Biochemist: The target is endoribonuclease YbeY from Robiginitomaculaceae.

Target sequence: MSLPFDIDIALQSDTWSNHEAVIYKSVSAILEVLESPRLGELSIALSDDAQIRCLNREYRGKDKPTNVLSFPVPPPAPLLGDIVLAYETVESEAKEKNISFDNHLSHLIIHGFLHLQGYDHINEEDASIMEALEIQALTLLNIDNPYLY

Starting binder sequence: QRFNAVLYRLFRHISAAKQMLRKFQELKEEGEEEEISEEDIEGAFRFLEDIEKAIRRRPEFSDLLKIVDKIEEELEKVAQ

Backbone model:
């Protein structure tokens, strides 16, 4: 692996298997798209609905699972932040969208990484910028634009 | 045996806050305060506030507040 920074992957649920290659390719793709990305340590937790629900409740006040949570750490910390993924929600969303698990995972990794870089989708302009970057990175992975459905 | 995702994140985020503070202190001590933007300082305070809110939702984590309060106290000195 030849990324310019470290990825710490924590396996927090036994349902995950052999997803490291997808994670690395997804991060590599978005780094290629970004002009001047902040570099540092990236933490990715491969988790489940039960654990992400606890995080969502305790950090966001929302007592429900979600597909991904991002916890940015501001500069100048060496840690960029954390991305936490819930296997069951990722799986059910991929089935609902009729796309592969790995392709959906790539999108969520890219989405979460952009949040760690300071991008958001609070308004339409910011959302358009973030979505365009996501689409560009997914194109490098031969993944169709997820926003056309 | 269940993994405590909240406690794990709290420890990681507290550690990150300590590293952040140490970097600000180093820049100030080295006479490079212009490298510390007002936005960075405000972001650091918001980060500490988020950590504190997560701790306060669970009384079993209340001992961690002492650590967070100390980090905040030191950050206030940097922000002067």
């Amino acid at each position: 692996m030849s990324l310019p920074f470290d990825i710490d992957i924590a396996l927090q649920s036994d349902t995950w298997s052999n997803h490291e290659a997808v994670i690395y390719k997804s991060v590599s793709a978005i780094l290629e798209v970004l002009e001047s990305p902040r570099l540092g340590e990236l933490s990715i937790a491969l988790s489940d609905d039960a654990q992400i629900r606890c995080l969502n409740r305790e950090y966001r006040g929302k007592d429900k699972p979600t597909n991904v949570l991002s916890f940015p750490v501001p500069p100048p910390a060496p840690l960029l932040g954390d991305i936490v993924l819930a296997y069951e929600t990722v799986e059910s969303e991929a089935k609902e969208k009729n796309i592969s698990f790995d392709n959906h995972l790539s999108h969520l990794i890219i989405h979460g990484f952009l949040h760690l870089q300071g991008y958001d989708h609070i308004n339409e302009e910011d959302a358009s910028i973030m979505e365009a970057l996501e689409i560009q990175a997914l194109t490098l992975l031969n993944i169709d634009n997820p926003y056309l459905y | 045996q269940r993994f405590n995702a909240v406690l794990y994140r709290l420890f990681r985020h507290i550690s990150a806050a300590k590293q952040m503070l140490r970097k600000f202190q180093e820049l100030k001590e080295e006479g490079e305060e212009e490298e510390i933007s007002e936005e960075d300082i405000e972001g650091a305070f918001r980060f500490l506030e988020d950590i504190e809110k997560a701790i306060r939702r669970r009384p079993e984590f209340s001992d961690l507040l002492k650590i967070v309060d100390k980090i905040e106290e030191e950050l206030e000195k940097v922000a002067q």

Structural biologist: Every structure and effect here is a computed prediction, with no confirmation by experiment.

Biochemist: What does K23R+A44Y do in the binder?

Structural biologist: It is predicted to leave stability about the same, so the starting design stays. In helix 2, Y44 gains packing and a backbone hydrogen bond with target P74, where alanine had no steady contact. In helix 1, R23 loses the lysine's contact with target P76, so gains and losses may cancel.

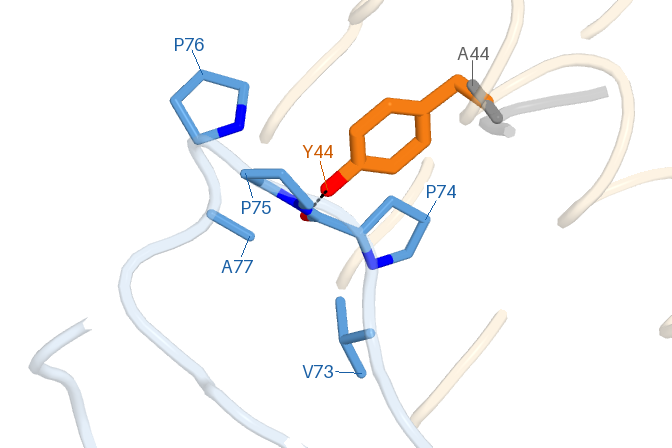
A44Y beside target V73 to A77, with the old side chain gray, the new one orange and target residues blue. Here and below, any dashes link polar atoms that lie close in one sampled model; the text counts only contacts that most of the models share.

Biochemist: And A5D+R57K?

Structural biologist: That pair is predicted to destabilize the complex. Binder A5 rests against target L55, and binder R57 hydrogen-bonds to the backbone of target E58. The variant cannot be placed reliably; a charge beside leucine may be costly, but neither substitution is isolated.

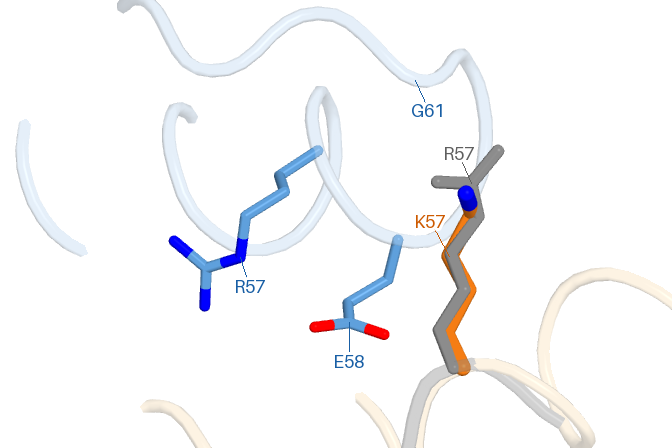
Binder R57K with target R57, E58 and G61.

Biochemist: What about A16G in helix 1?

Structural biologist: It is predicted to stabilize the complex greatly, and becomes the best design so far. Either residue only grazes target V73, A77 and L79, so local contacts don't explain it. The helix may settle differently: binder R9 reaches target F71, binder Q19 hydrogen-bonds to the target L79 backbone, and binder R57 forms a salt bridge with target E58, although binder H13 loses its hydrogen bond to target D82.

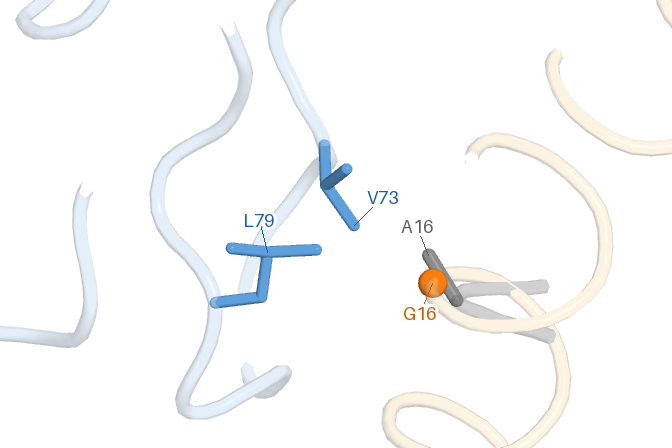
A16G with target V73 and L79.

Biochemist: With G16 in place, how does A5M+R58I fare?

Structural biologist: The prediction is a destabilized complex. M5 touches target Q51 and L55, as alanine did. In the binder's loop, I58 still lies against target E58 but cannot keep arginine's salt bridge, and binder R57 loses its polar bonds there too. Either substitution could be responsible.

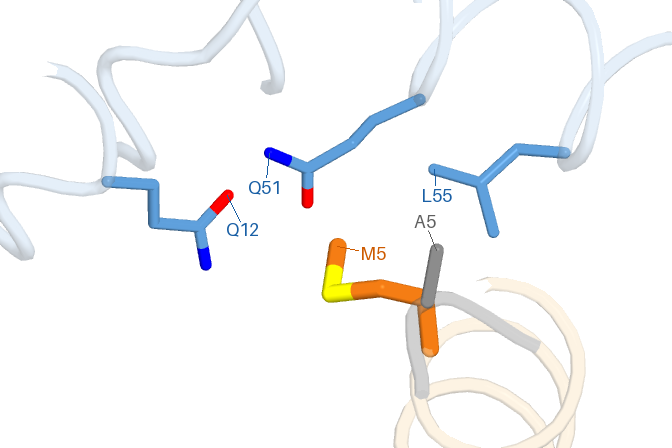
A5M with target Q12, Q51 and L55.

Biochemist: What comes of A5M+R9I+R57K?

Structural biologist: Predicted stability hardly moves, so these are not kept. In helix 1, M5 extends to target Q12 and V84, while I9 retains arginine's packing against target L55, Y59, F71 and D82. The added packing may offset the salt bridges that I9 and K57 give up with target D82 and E58.

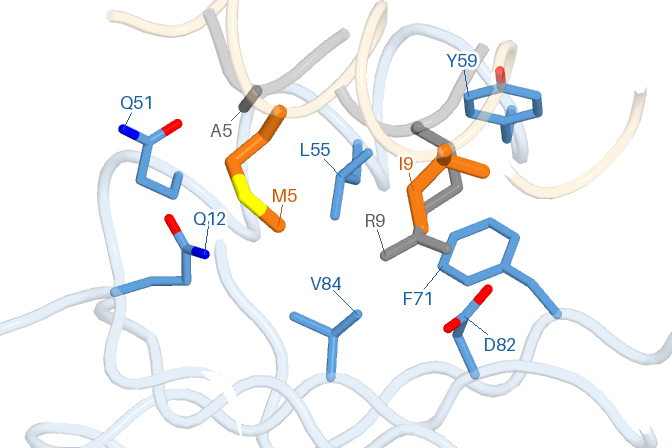
R9I and A5M with target Q12, Q51, L55, Y59, F71, D82 and V84.

Biochemist: And F3H+A5M+R57K?

Structural biologist: This variant is predicted to destabilize the complex severely. Binder loop position 3 has no lasting contact before or after. M5 adds target Q12 but not V84, and K57 keeps the backbone hydrogen bond to target E58 while losing the salt bridge. The blame cannot be divided from this variant alone.

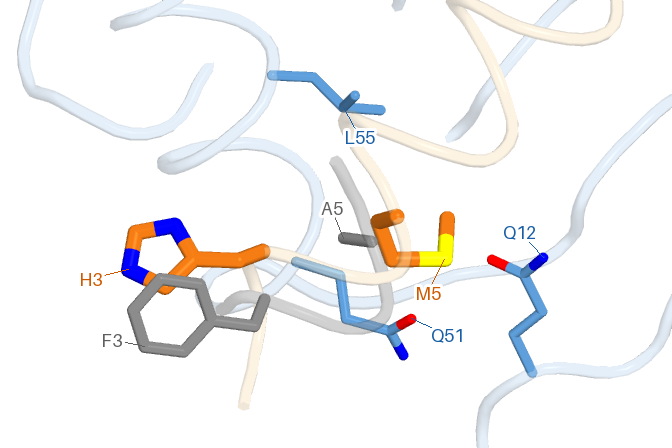
A5M and F3H with target Q12, Q51 and L55.

Biochemist: How about F24Y+A54L+R58K?

Structural biologist: It is predicted to be roughly neutral and is left behind. Y24 in helix 1 still meets target P76, and K58 preserves the salt bridge to target E58, as similar side chains might. L54 in helix 2 touches target E58 as well as Y59, but binder R57 loses its salt bridge.

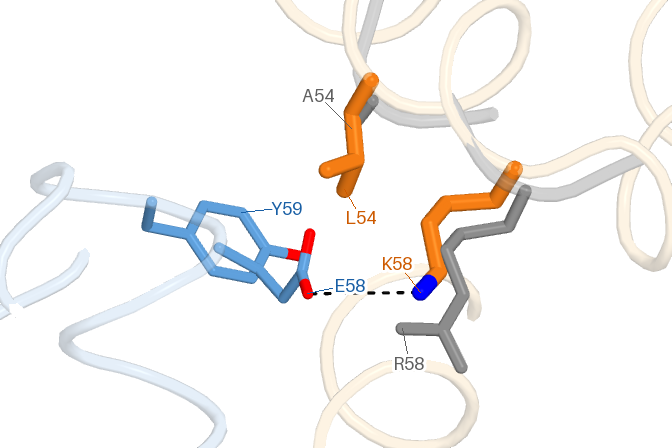
A54L and R58K with target E58 and Y59.

Biochemist: What happens with R9T+D40E?

Structural biologist: A large destabilization is predicted. T9 keeps target L55 and Y59 but loses F71 and D82, salt bridge included. Binder position 40 in helix 2 only skims the target's proline-rich loop either way. Threonine may be too short, though D40E could contribute.

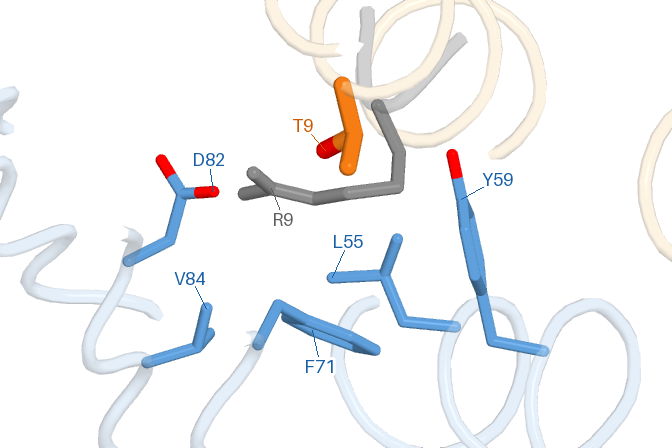
R9T with target L55, Y59, F71, D82 and V84.

Biochemist: And R2E+A5L+R9I?

Structural biologist: Together they are predicted to destabilize the complex strongly. Binder E2, in a loop, just brushes target C54, L5 adds target Q12, and I9 keeps its packing without the salt bridge. Binder Q19 and R57 also lose a hydrogen bond and a salt bridge, respectively, but no single cause stands out.

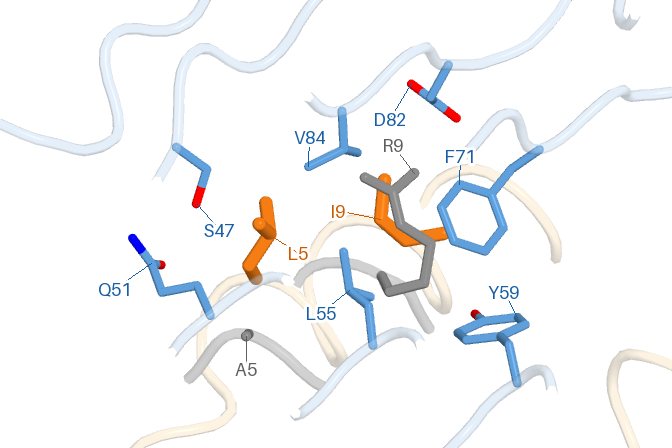
R9I and A5L with target S47, Q51, L55, Y59, F71, D82 and V84.

Biochemist: What does A5M do alone?

Structural biologist: It is predicted to destabilize the complex sharply. M5 adds target Q12 to alanine's contacts, but binder R9 loses target F71 and binder R57 loses its salt bridge to target E58. Methionine may crowd the long arginine one helical turn away.

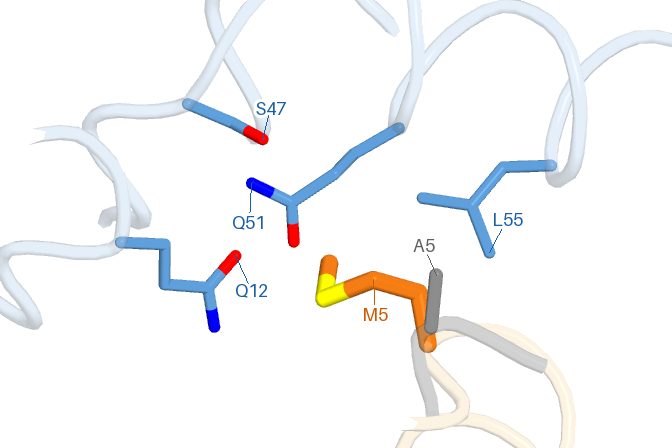
A5M with target Q12, S47, Q51 and L55.

Biochemist: How does R2I+M20I compare?

Structural biologist: The complex is predicted to be destabilized. I2, like the arginine, finds no steady partner. In helix 1, I20 sits against target P74, P76 and A77, which methionine only grazed. That looks like a suitable nonpolar match, so the contacts don't explain the loss.

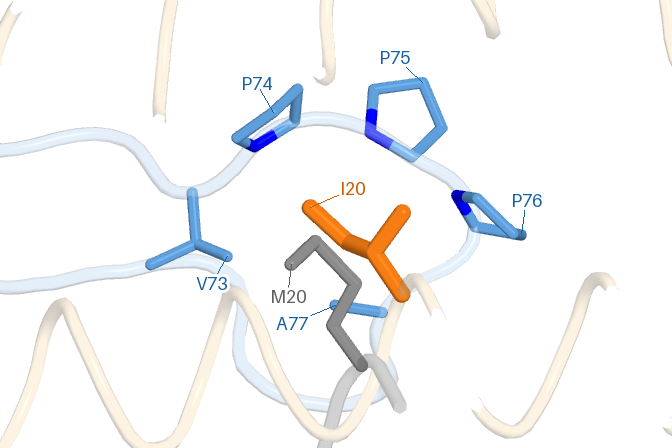
M20I with target V73 to A77.

Biochemist: And R9I by itself?

Structural biologist: Predicted stability is essentially unchanged, so the best design so far still carries only A16G. I9 gives up the salt bridge but covers the same target residues, L55, Y59, F71 and D82. This suggests that filling the largely hydrophobic patch matters more than carrying a charge.

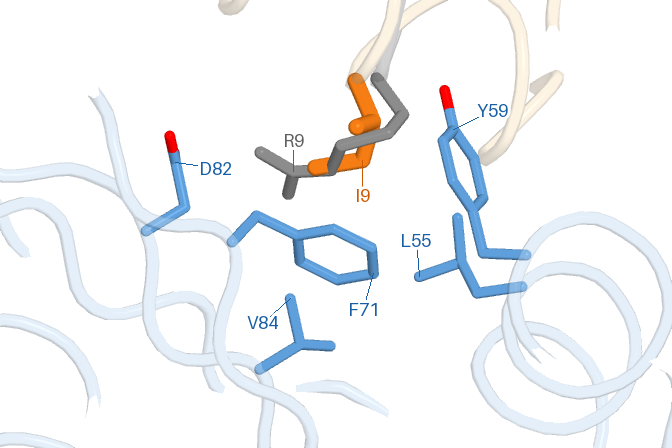
R9I with target L55, Y59, F71, D82 and V84.

Biochemist: What about R12I+R57Q?

Structural biologist: That is predicted to destabilize the complex greatly, and no dependable binding arrangement emerges. Binder R12 in helix 1 and R57 in helix 2 had salt bridges to target D82 and E58. Neutral replacements cannot pair with those acids in the same way, a plausible cause, though their shares are unknown.

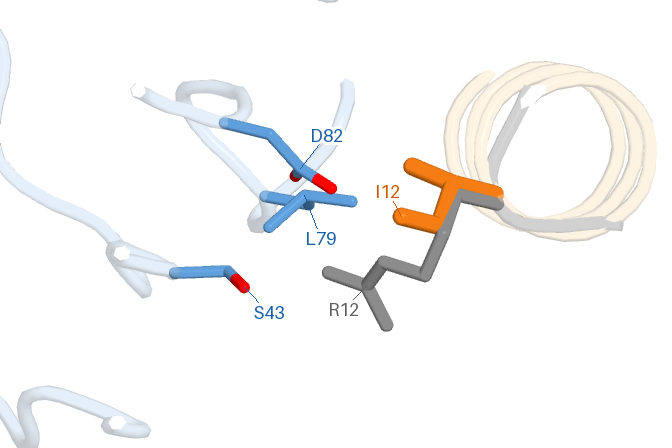
R12I, laid onto the earlier design's pose, with target S43, L79 and D82.

Biochemist: How does V6M+R9Y+F24V turn out?

Structural biologist: Strong destabilization is predicted. In helix 1, M6 touches target Y59 as well as E58, and V24 still meets target P76. Y9 hydrogen-bonds to target Q12 and reaches V84, but loses target Y59, F71 and the D82 salt bridge. Its ring may fit poorly, though the other substitutions could matter too.

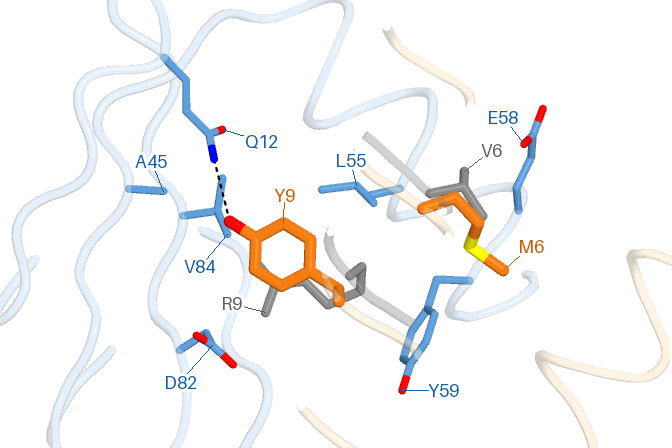
R9Y and V6M with target Q12, A45, L55, E58, Y59, D82 and V84.

Biochemist: And F47L in helix 2?

Structural biologist: It is predicted to destabilize the complex severely. Binder F47 lies against target V73 and P74, whereas the leucine variant has no trustworthy placement. Aromatic rings stack well on proline, and leucine probably cannot replace that broad face.

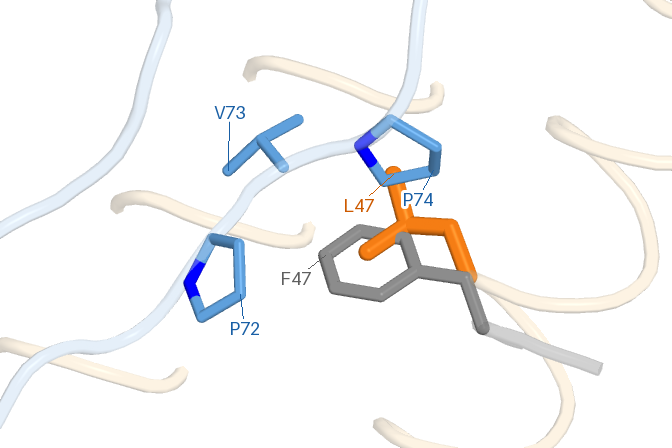
F47L with target P72, V73 and P74.

Biochemist: What does R9N do?

Structural biologist: The prediction is a heavily destabilized complex. The binder's position becomes uncertain, so new contacts cannot be read. Short, polar asparagine probably cannot cover target L55, Y59 and F71 as isoleucine or arginine's long hydrocarbon stem can.

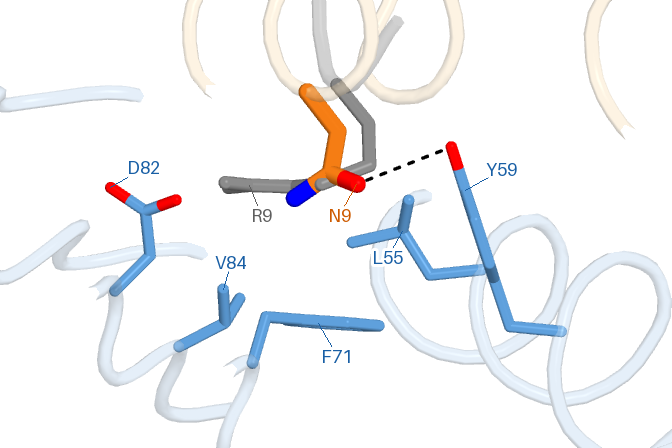
R9N with target L55, Y59, F71, D82 and V84.

Biochemist: How about G16A+A54V?

Structural biologist: This pair is predicted to stabilize the complex, giving a new best design so far. The restored A16 still only grazes the target, and V54 keeps alanine's contact with target Y59. Binder V6 gains target C54 and L55, and binder R12 hydrogen-bonds to target S43. Since glycine was favored earlier, valine's larger nonpolar surface may be what helps, but it is not isolated here.

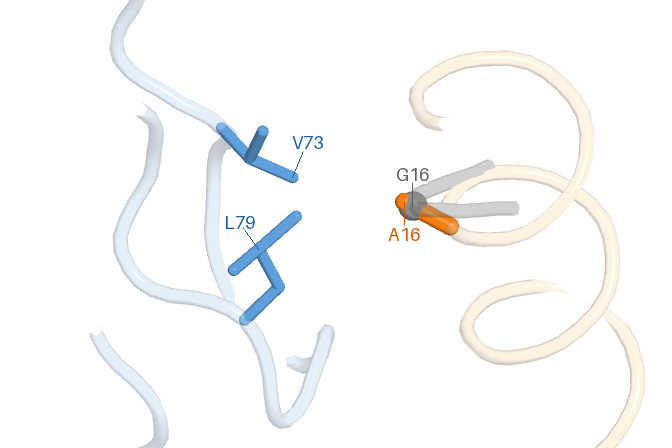
G16A with target V73 and L79.

Biochemist: On that background, what does A5M+R9I+M20I do?

Structural biologist: It is predicted to stabilize the complex, and all three are kept. M5 adds target Q12 and V84, while binder F3 loses target Q12 and Q51. I9 trades the salt bridge for contact with target L55, and I20 keeps methionine's contacts with target P74, P76 and A77. Isoleucine at position 9 may make room for M5, which reaches target V84 only in its company, although I20 and the changed background could also contribute.

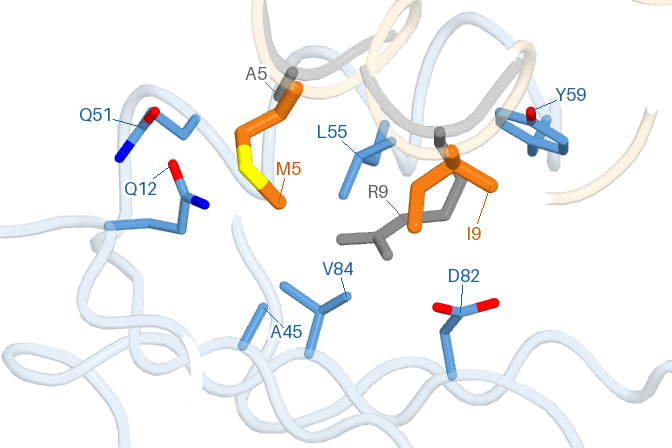
R9I and A5M with target Q12, A45, Q51, L55, Y59, D82 and V84.

Biochemist: Which design is best overall?

Structural biologist: That one, which differs from the start by A5M+R9I+M20I+A54V and is predicted to form a far more stable complex.

Final binder sequence: QRFNMVLYILFRHISAAKQILRKFQELKEEGEEEEISEEDIEGAFRFLEDIEKVIRRRPEFSDLLKIVDKIEEELEKVAQ

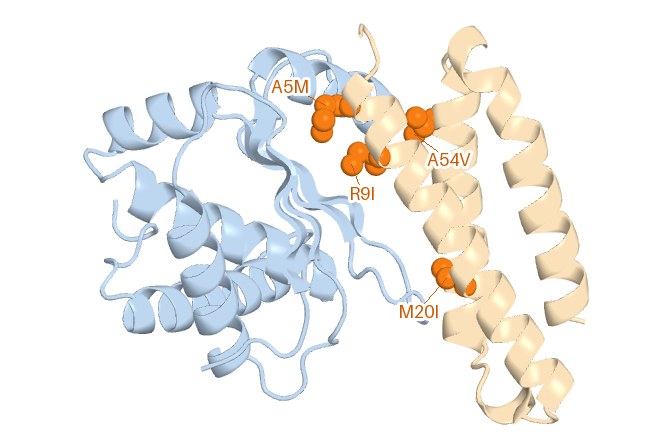
The whole final complex, with the target pale blue, the binder pale orange and side chains that differ from the start as orange spheres.

Biochemist: So what does this target want from a binder?

Structural biologist: The predictions favor nonpolar packing flanked by positive charges. Binder position 9 should cover target L55, Y59 and F71 with isoleucine or arginine, supported by valines at 6 and 54. Methionine at 5 is favored only in combination, alongside I9 and I20. Against the target's loop from V73 to A77, the best design places aromatic F47 and F24, hydrophobic I20 and a small residue at 16. Binder R12 pairs with target D82, binder H13 hydrogen-bonds to that same acid, and binder R57 and R58 pair with target E58.

The predictions argue against asparagine at binder position 9, leucine at 47, methionine at 5 while R9 remains, and removing the charges at 12 and 57 together. Threonine or tyrosine at 9 and aspartate or leucine at 5 are also suspect, though each appears only with other substitutions.